# A nanobody against a helical face of FliJ

A leucine lay at the centre of the modelled binding site on the bacterial flagellar protein FliJ, in a strip of nonpolar helical surface bordered by polar and charged residues. A nanobody (VHH) covering that strip was varied in successive trials, each made on the baseline, meaning the best design up to that point. All structures and binding outcomes here came from computation, and none was measured.

FliJ target sequence: MAPKFSLQTVLDVRHSKVEALEIEMGKLQLAQQEKIALEETLQRLKFNLFDQLQDQMVGDMDLVLIEQLRGNIDQVEEGIQITRQVIEELGKRIEAKRRELVAARQDEETLDILKRKEQDRFAAEMRRKENNLQDDLYISRIYRMRNQSV

Starting nanobody: QVQLVESGGGLVQAGGSLRLSCAASGFIFSESLMGWYRQAPGKEREFVAAIYVVFGFTYYADSVKGRFTISRDNAKNTVYLQMNSLKPEDTAVYYCAVKELASTRGPRGPKYWGQGTQVTVSS

The predicted pose of the binder on its target:
Amino acid sequence: MAPKFSLQTVLDVRHSKVEALEIEMGKLQLAQQEKIALEETLQRLKFNLFDQLQDQMVGDMDLVLIEQLRGNIDQVEEGIQITRQVIEELGKRIEAKRRELVAARQDEETLDILKRKEQDRFAAEMRRKENNLQDDLYISRIYRMRNQSV
Amino acid sequence: QVQLVESGGGLVQAGGSLRLSCAASGFIFSESLMGWYRQAPGKEREFVAAIYVVFGFTYYADSVKGRFTISRDNAKNTVYLQMNSLKPEDTAVYYCAVKELASTRGPRGPKYWGQGTQVTVSS
């Protein structure tokens, strides 16, 4: 059984940092997707409101309803622009988090490499010890066999 | 499939109040124009109120402005019609209805209808 890696506590901390960053990035991505879906809904709402406005201009005109519809379209256009700004801001945060994650993964990999080197060194030492034991057992067997007489 | 289930109807005296509920399923609630229509015996179905769910824009027939309020609860996928200062003329079967925002330009009015709930206002 190999001995405990000398920097295992540091490796555990770096691994936990990677996991936390992955979770944070996933939350940002979900939030962005929700805003993208919202913008799509607002675009459909705007189209529907324009359709209603067109219907009012063909028949008997209700000027109060026409002004209400125009105001509603203006409010939706403002909502779309605000939503686009949020999407853009989330995109910047996602990219920043991605860069942090890449750096954290590189830090973790550096320790993984060191851990493998320690494991390889221990395995080589154990092979040398086993080879010496096999040599000793072989010599002991040969000595025992020469002393067994028929 | 789209389902609209109305509830809350009943008998009430003039001047009273009722709240109708419409539980919705089978479509994306936020992507809809939902409303209430009513039909008295022997009369054509008439518009009462509508709401664009995603933004909360509301529209009312002149006969009910100031007395009725349409609202929604996004968590419950439900639309409400609060009816105050009820008159005998409000007596009708009230229908919940929906048109999806993605519907192509075409026939006016809602695509899907509920079964209706009776509202009776006694003098």

Residues are numbered sequentially along each chain, without an antibody numbering scheme. In the starting model, the nanobody's CDR2 loop lay across the central FliJ Leu45 and its neighbours Leu42, Leu49 and Val76. CDR1 sat near FliJ Thr41, and CDR3 ran from Leu45 towards Gln54.

## The two ends of the nonpolar strip

Trial 1, p.Tyr59Gly, was predicted to impair binding severely. Tyr59, in CDR2, had rested against FliJ Leu65, Gln68 and Leu69 and formed a hydrogen bond with Asn72. The variant had no reliable pose from which to read new contacts. Glycine removes the whole side chain and loosens the backbone, and either effect could have contributed.

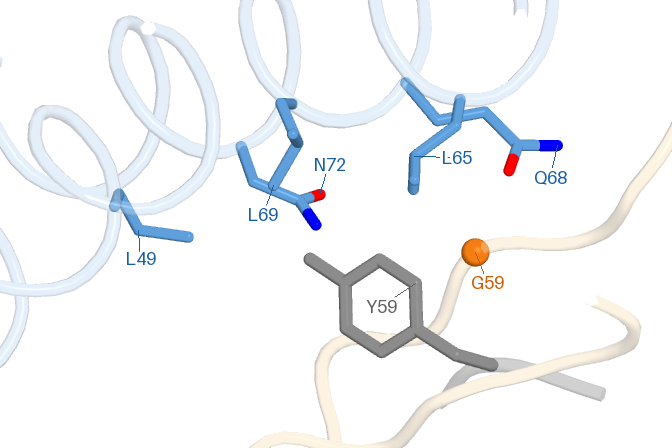
The p.Tyr59Gly mutation beside FliJ Leu65, Gln68, Leu69 and Asn72, with the old side chain in gray, the new residue in orange and target residues in blue. Here and below, any dashes link polar atoms that lie close in one sampled model; the text counts only contacts that most of the models share.

In trial 2, p.Glu31Arg gave a better predicted binder. The original CDR1 glutamate had formed a salt bridge with FliJ Arg44, besides touching and hydrogen bonding to Thr41. Arginine kept both Thr41 interactions, lay against Glu40 and Arg44, and formed a salt bridge with Glu40. Elsewhere, the backbones of nanobody Leu101 and Ala102 gained hydrogen bonds to FliJ Arg44 and Asn48 respectively, while nanobody Tyr52 lost its bond to Asn48.

The new salt bridge and closer CDR3 engagement plausibly outweighed the cost of placing a positive charge near the target's Arg44. This variant became the baseline.

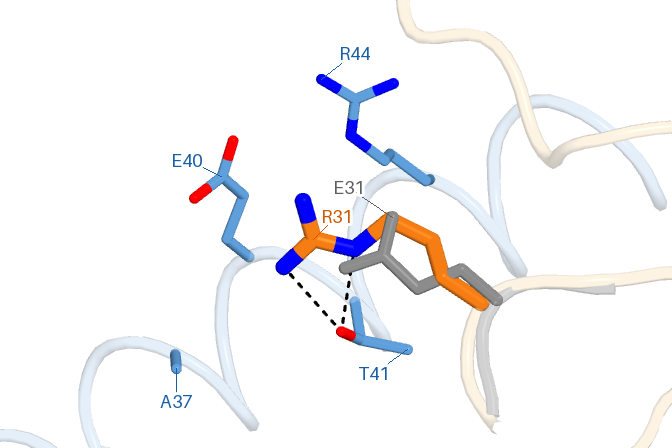
The p.Glu31Arg mutation with FliJ Ala37, Glu40, Thr41 and Arg44.

## CDR3 along the target helix

Trial 3 introduced p.Arg105Leu, which left predicted binding essentially unchanged. In the baseline, nanobody Arg105 made a salt bridge with FliJ Asp51 and a hydrogen bond with Gln54. Leucine gave up both and settled against FliJ Phe47, while nanobody Arg108 picked up a salt bridge with Asp51. The nonpolar contact and the replacement charge pair may have offset the losses. The baseline kept Arg105.

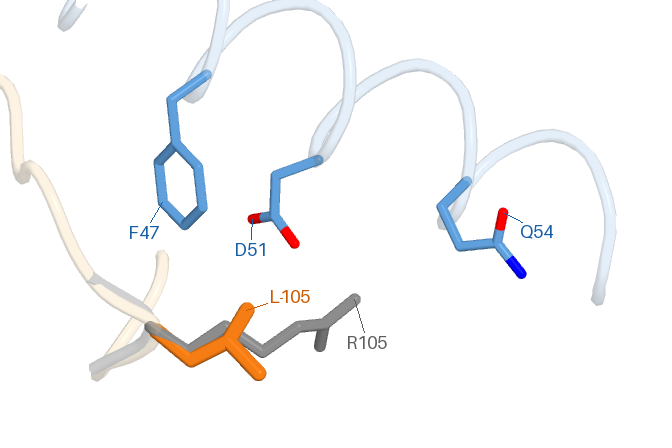
The p.Arg105Leu mutation with FliJ Phe47, Asp51 and Gln54.

With p.Leu101Val, trial 4 produced a much poorer predicted binder. Nanobody Leu101 had fitted against FliJ Arg44, Leu45 and Asn48, with its backbone hydrogen bonded to Arg44. The variant could not be placed with confidence. Valine is also hydrophobic, but it is shorter and branches next to the backbone, so it may have fallen short of Leu45 or disturbed the loop's shape.

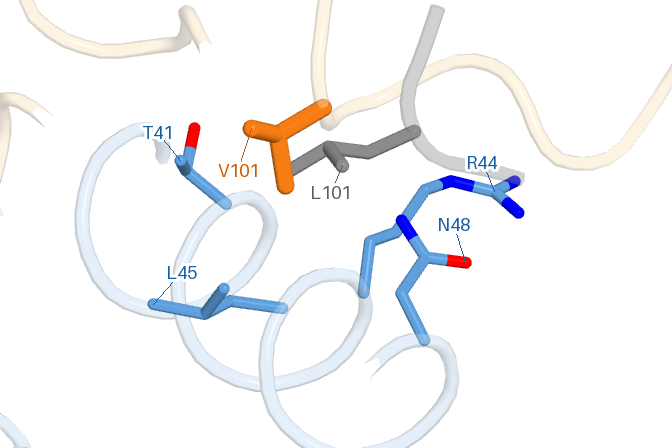
The p.Leu101Val mutation with FliJ Thr41, Arg44, Leu45 and Asn48.

## The aromatic face of CDR2

Trial 5 tested p.Tyr59Asn, and predicted binding was greatly impaired. No dependable model of the complex emerged. Asparagine can form hydrogen bonds, but it probably lacked both the reach to meet FliJ Asn72 and the broad surface with which tyrosine had covered Leu65 and Leu69.

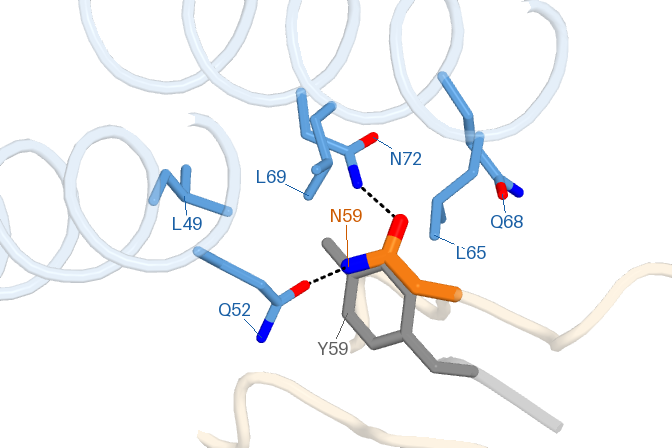
The p.Tyr59Asn mutation with FliJ Leu65, Gln68, Leu69 and Asn72 among the surrounding residues.

The mutation in trial 6, p.Phe55Tyr, was predicted to impair binding sharply. Nanobody Phe55 had nestled among FliJ Leu42, Leu45, Gln75 and Val76, and the variant's position on the target was uncertain. Tyrosine adds only a hydroxyl, but in such largely nonpolar surroundings that group may have been crowded, or buried without a hydrogen-bonding partner.

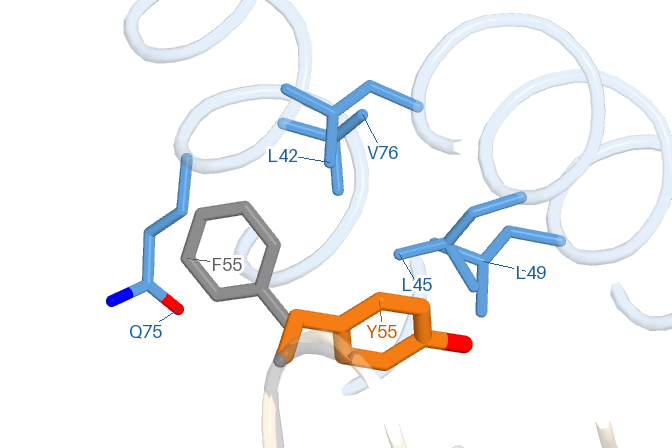
The p.Phe55Tyr variant laid onto the baseline's pose, with FliJ Leu42, Leu45, Leu49, Gln75 and Val76.

A far poorer predicted binder came from p.Tyr52Val in trial 7. Nanobody Tyr52 had served two purposes, covering FliJ Leu45 and Leu49 and hydrogen bonding to Gln52. The variant yielded no trustworthy pose. Valine offers a much smaller nonpolar surface and no side-chain hydrogen bond, so it probably replaced neither function.

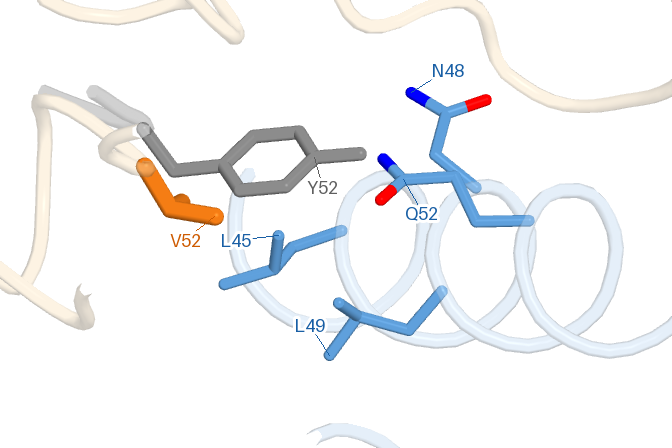
The p.Tyr52Val mutation with FliJ Leu45, Asn48, Leu49 and Gln52.

In trial 8, p.Tyr52Thr was predicted to impair binding heavily, again without a convincing placement on the target. Threonine has a hydroxyl, as tyrosine does, but holds it close to the backbone. It was probably too short to reach FliJ Gln52 or to cover the two leucines.

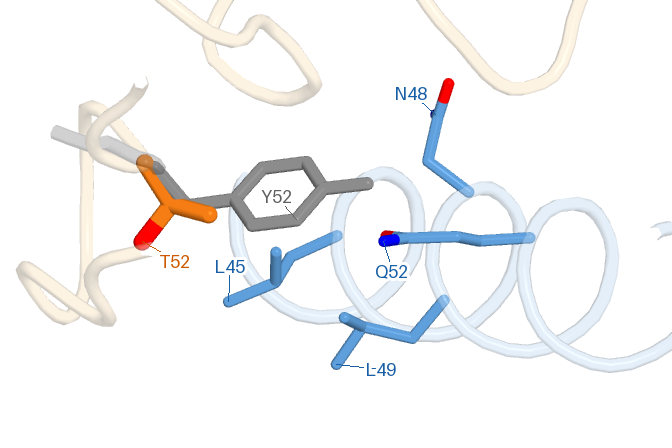
The p.Tyr52Thr variant superposed on the baseline's pose, with FliJ Leu45, Asn48, Leu49 and Gln52.

Trial 9, p.Tyr59Arg, made the nanobody a much poorer predicted binder, and its binding mode remained unresolved. Arginine is long and can donate hydrogen bonds, but it is flexible and charged, a doubtful match for FliJ Leu65 and Leu69. Together with the glycine and asparagine results, this suggested that the site depended on tyrosine's combination of a flat ring and a distant hydroxyl.

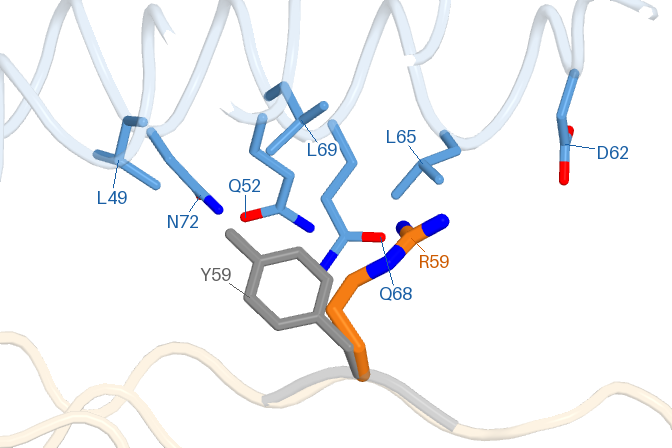
The p.Tyr59Arg variant laid onto the baseline's pose, with FliJ Asp62, Leu65, Gln68, Leu69 and Asn72 among the residues drawn.

For p.Phe57Val in trial 10, the prediction was a large impairment of binding. Nanobody Phe57 had spanned the strip, touching FliJ Leu45 and Leu49 on one side and Asn72, Gln75 and Val76 on the other. No credible pose was found for the variant. Valine was likely too small to bridge that width.

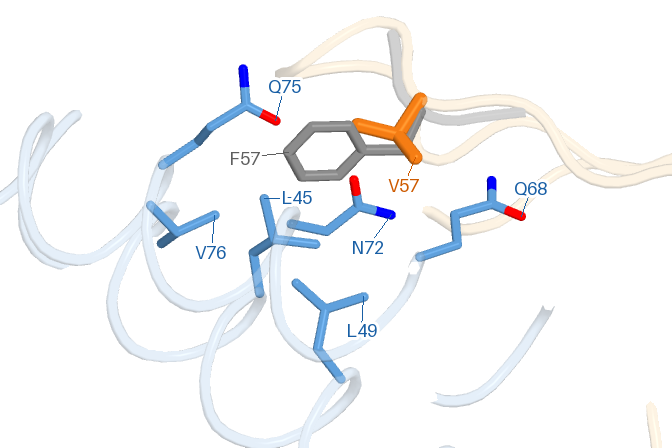
The p.Phe57Val variant placed in the baseline's pose, with FliJ Leu45, Leu49, Asn72, Gln75 and Val76.

## From Asn48 to Asp55 on the target

Trial 11, p.Ala102Val, made no appreciable difference to predicted binding. Nanobody Ala102 had bonded to FliJ Asn48 through its backbone, and valine preserved that bond while adding contact with Phe47. Nanobody Lys99 also gained a hydrogen bond to Asn48, and nanobody Arg108 gained a salt bridge and a hydrogen bond with Asp51, the latter to that residue's backbone. The contacts did not explain why these additions brought no benefit. Ala102 stayed in the baseline.

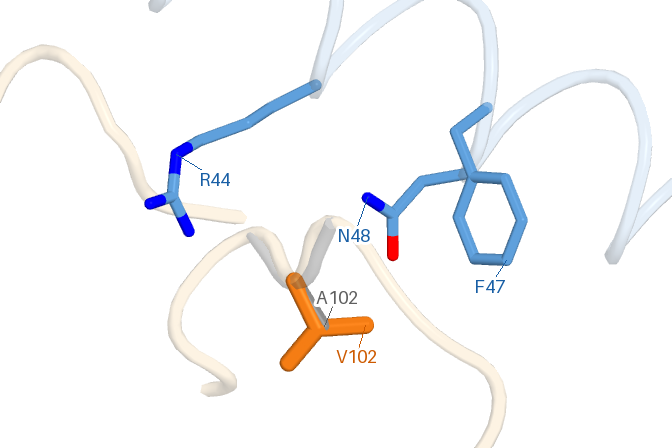
The p.Ala102Val mutation with FliJ Arg44, Phe47 and Asn48.

In trial 12, p.Tyr52His resulted in a far poorer predicted binder, with no reliable pose. Histidine retains an aromatic ring, but one that is smaller and more polar. As with valine and threonine, the likely difficulty was covering FliJ Leu45 and Leu49 while also reaching Gln52.

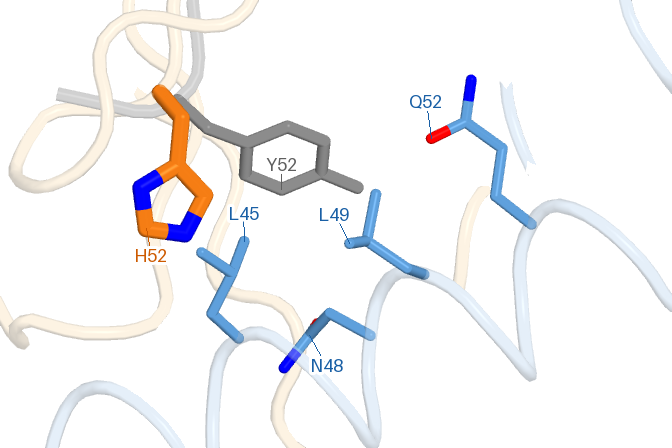
The p.Tyr52His variant superposed on the baseline's pose, with FliJ Leu45, Asn48, Leu49 and Gln52.

Trial 13 made the charge reversal p.Arg108Asp, which was predicted to impair binding severely. Arg108, in CDR3, had formed a salt bridge with FliJ Asp55. The variant could not be positioned with any certainty. Aspartate could not maintain that pairing and would probably have been repelled by the target's Asp55 and nearby Asp51.

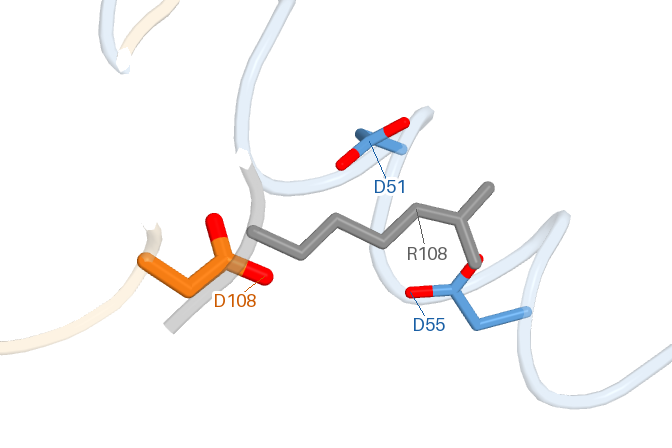
The p.Arg108Asp mutation with FliJ Asp51 and Asp55.

## The rim around Glu40 and Thr41

In trial 14, p.Ser103Lys was predicted to improve binding. Ser103, in CDR3, had touched only FliJ Arg44. Lysine kept that contact and extended to Glu40, lying against it and forming a salt bridge, while nanobody Arg31 lost its packing against Arg44. As in trial 2, pairing with the target's Glu40 appeared to outweigh the like charge of Arg44 close by. The mutation was carried into the baseline.

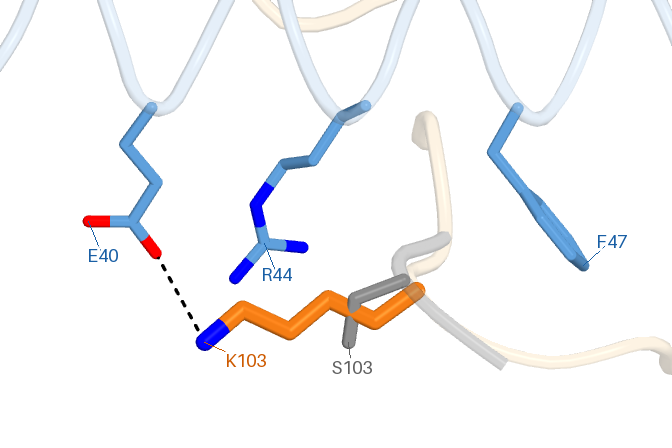
The p.Ser103Lys mutation with FliJ Glu40, Arg44 and Phe47.

Trial 15, p.Ser30Ile, gave a predicted binder on a par with the baseline. Ser30, in CDR1, had only grazed FliJ Thr41, and isoleucine did no more. The position seemed too peripheral for added hydrophobic bulk to matter, and serine was retained.

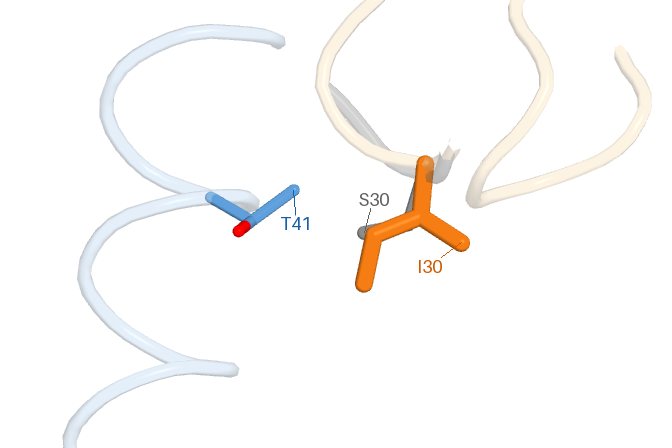
The p.Ser30Ile mutation with FliJ Thr41.

## The whole interface

The best design was p.Glu31Arg + p.Ser103Lys. It was a far better predicted binder than the starting nanobody, although its modelled interface was only moderately confident.

Final nanobody: QVQLVESGGGLVQAGGSLRLSCAASGFIFSRSLMGWYRQAPGKEREFVAAIYVVFGFTYYADSVKGRFTISRDNAKNTVYLQMNSLKPEDTAVYYCAVKELAKTRGPRGPKYWGQGTQVTVSS

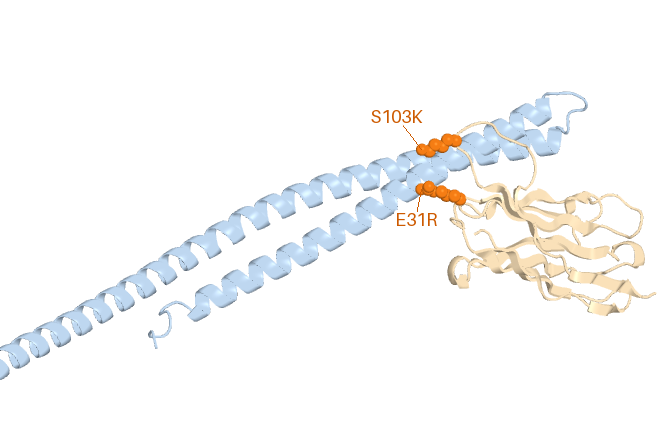
The final complex, with FliJ in pale blue, the nanobody in pale orange and the side chains that differ from the start as orange spheres.

The predictions favored large, closely fitting side chains over FliJ's nonpolar strip. Nanobody Tyr52 and Tyr59 each combined leucine coverage with a hydrogen bond, to FliJ Gln52 and Asn72 respectively. Nanobody Phe55, Phe57 and Leu101 closed around the target's Leu45. Every replacement tried at these positions was strongly disfavored, including smaller hydrophobic residues and an added hydroxyl at position 55.

At the edges, the predictions favored long, positive side chains, with nanobody Arg31 and Lys103 facing FliJ Glu40 and nanobody Arg108 facing Asp55. Nanobody positions 30, 102 and 105 accepted the hydrophobic replacements tried but gained nothing from them. The changes to avoid were shrinking the core side chains, making them more polar, and placing a negative charge opposite FliJ Asp51 and Asp55.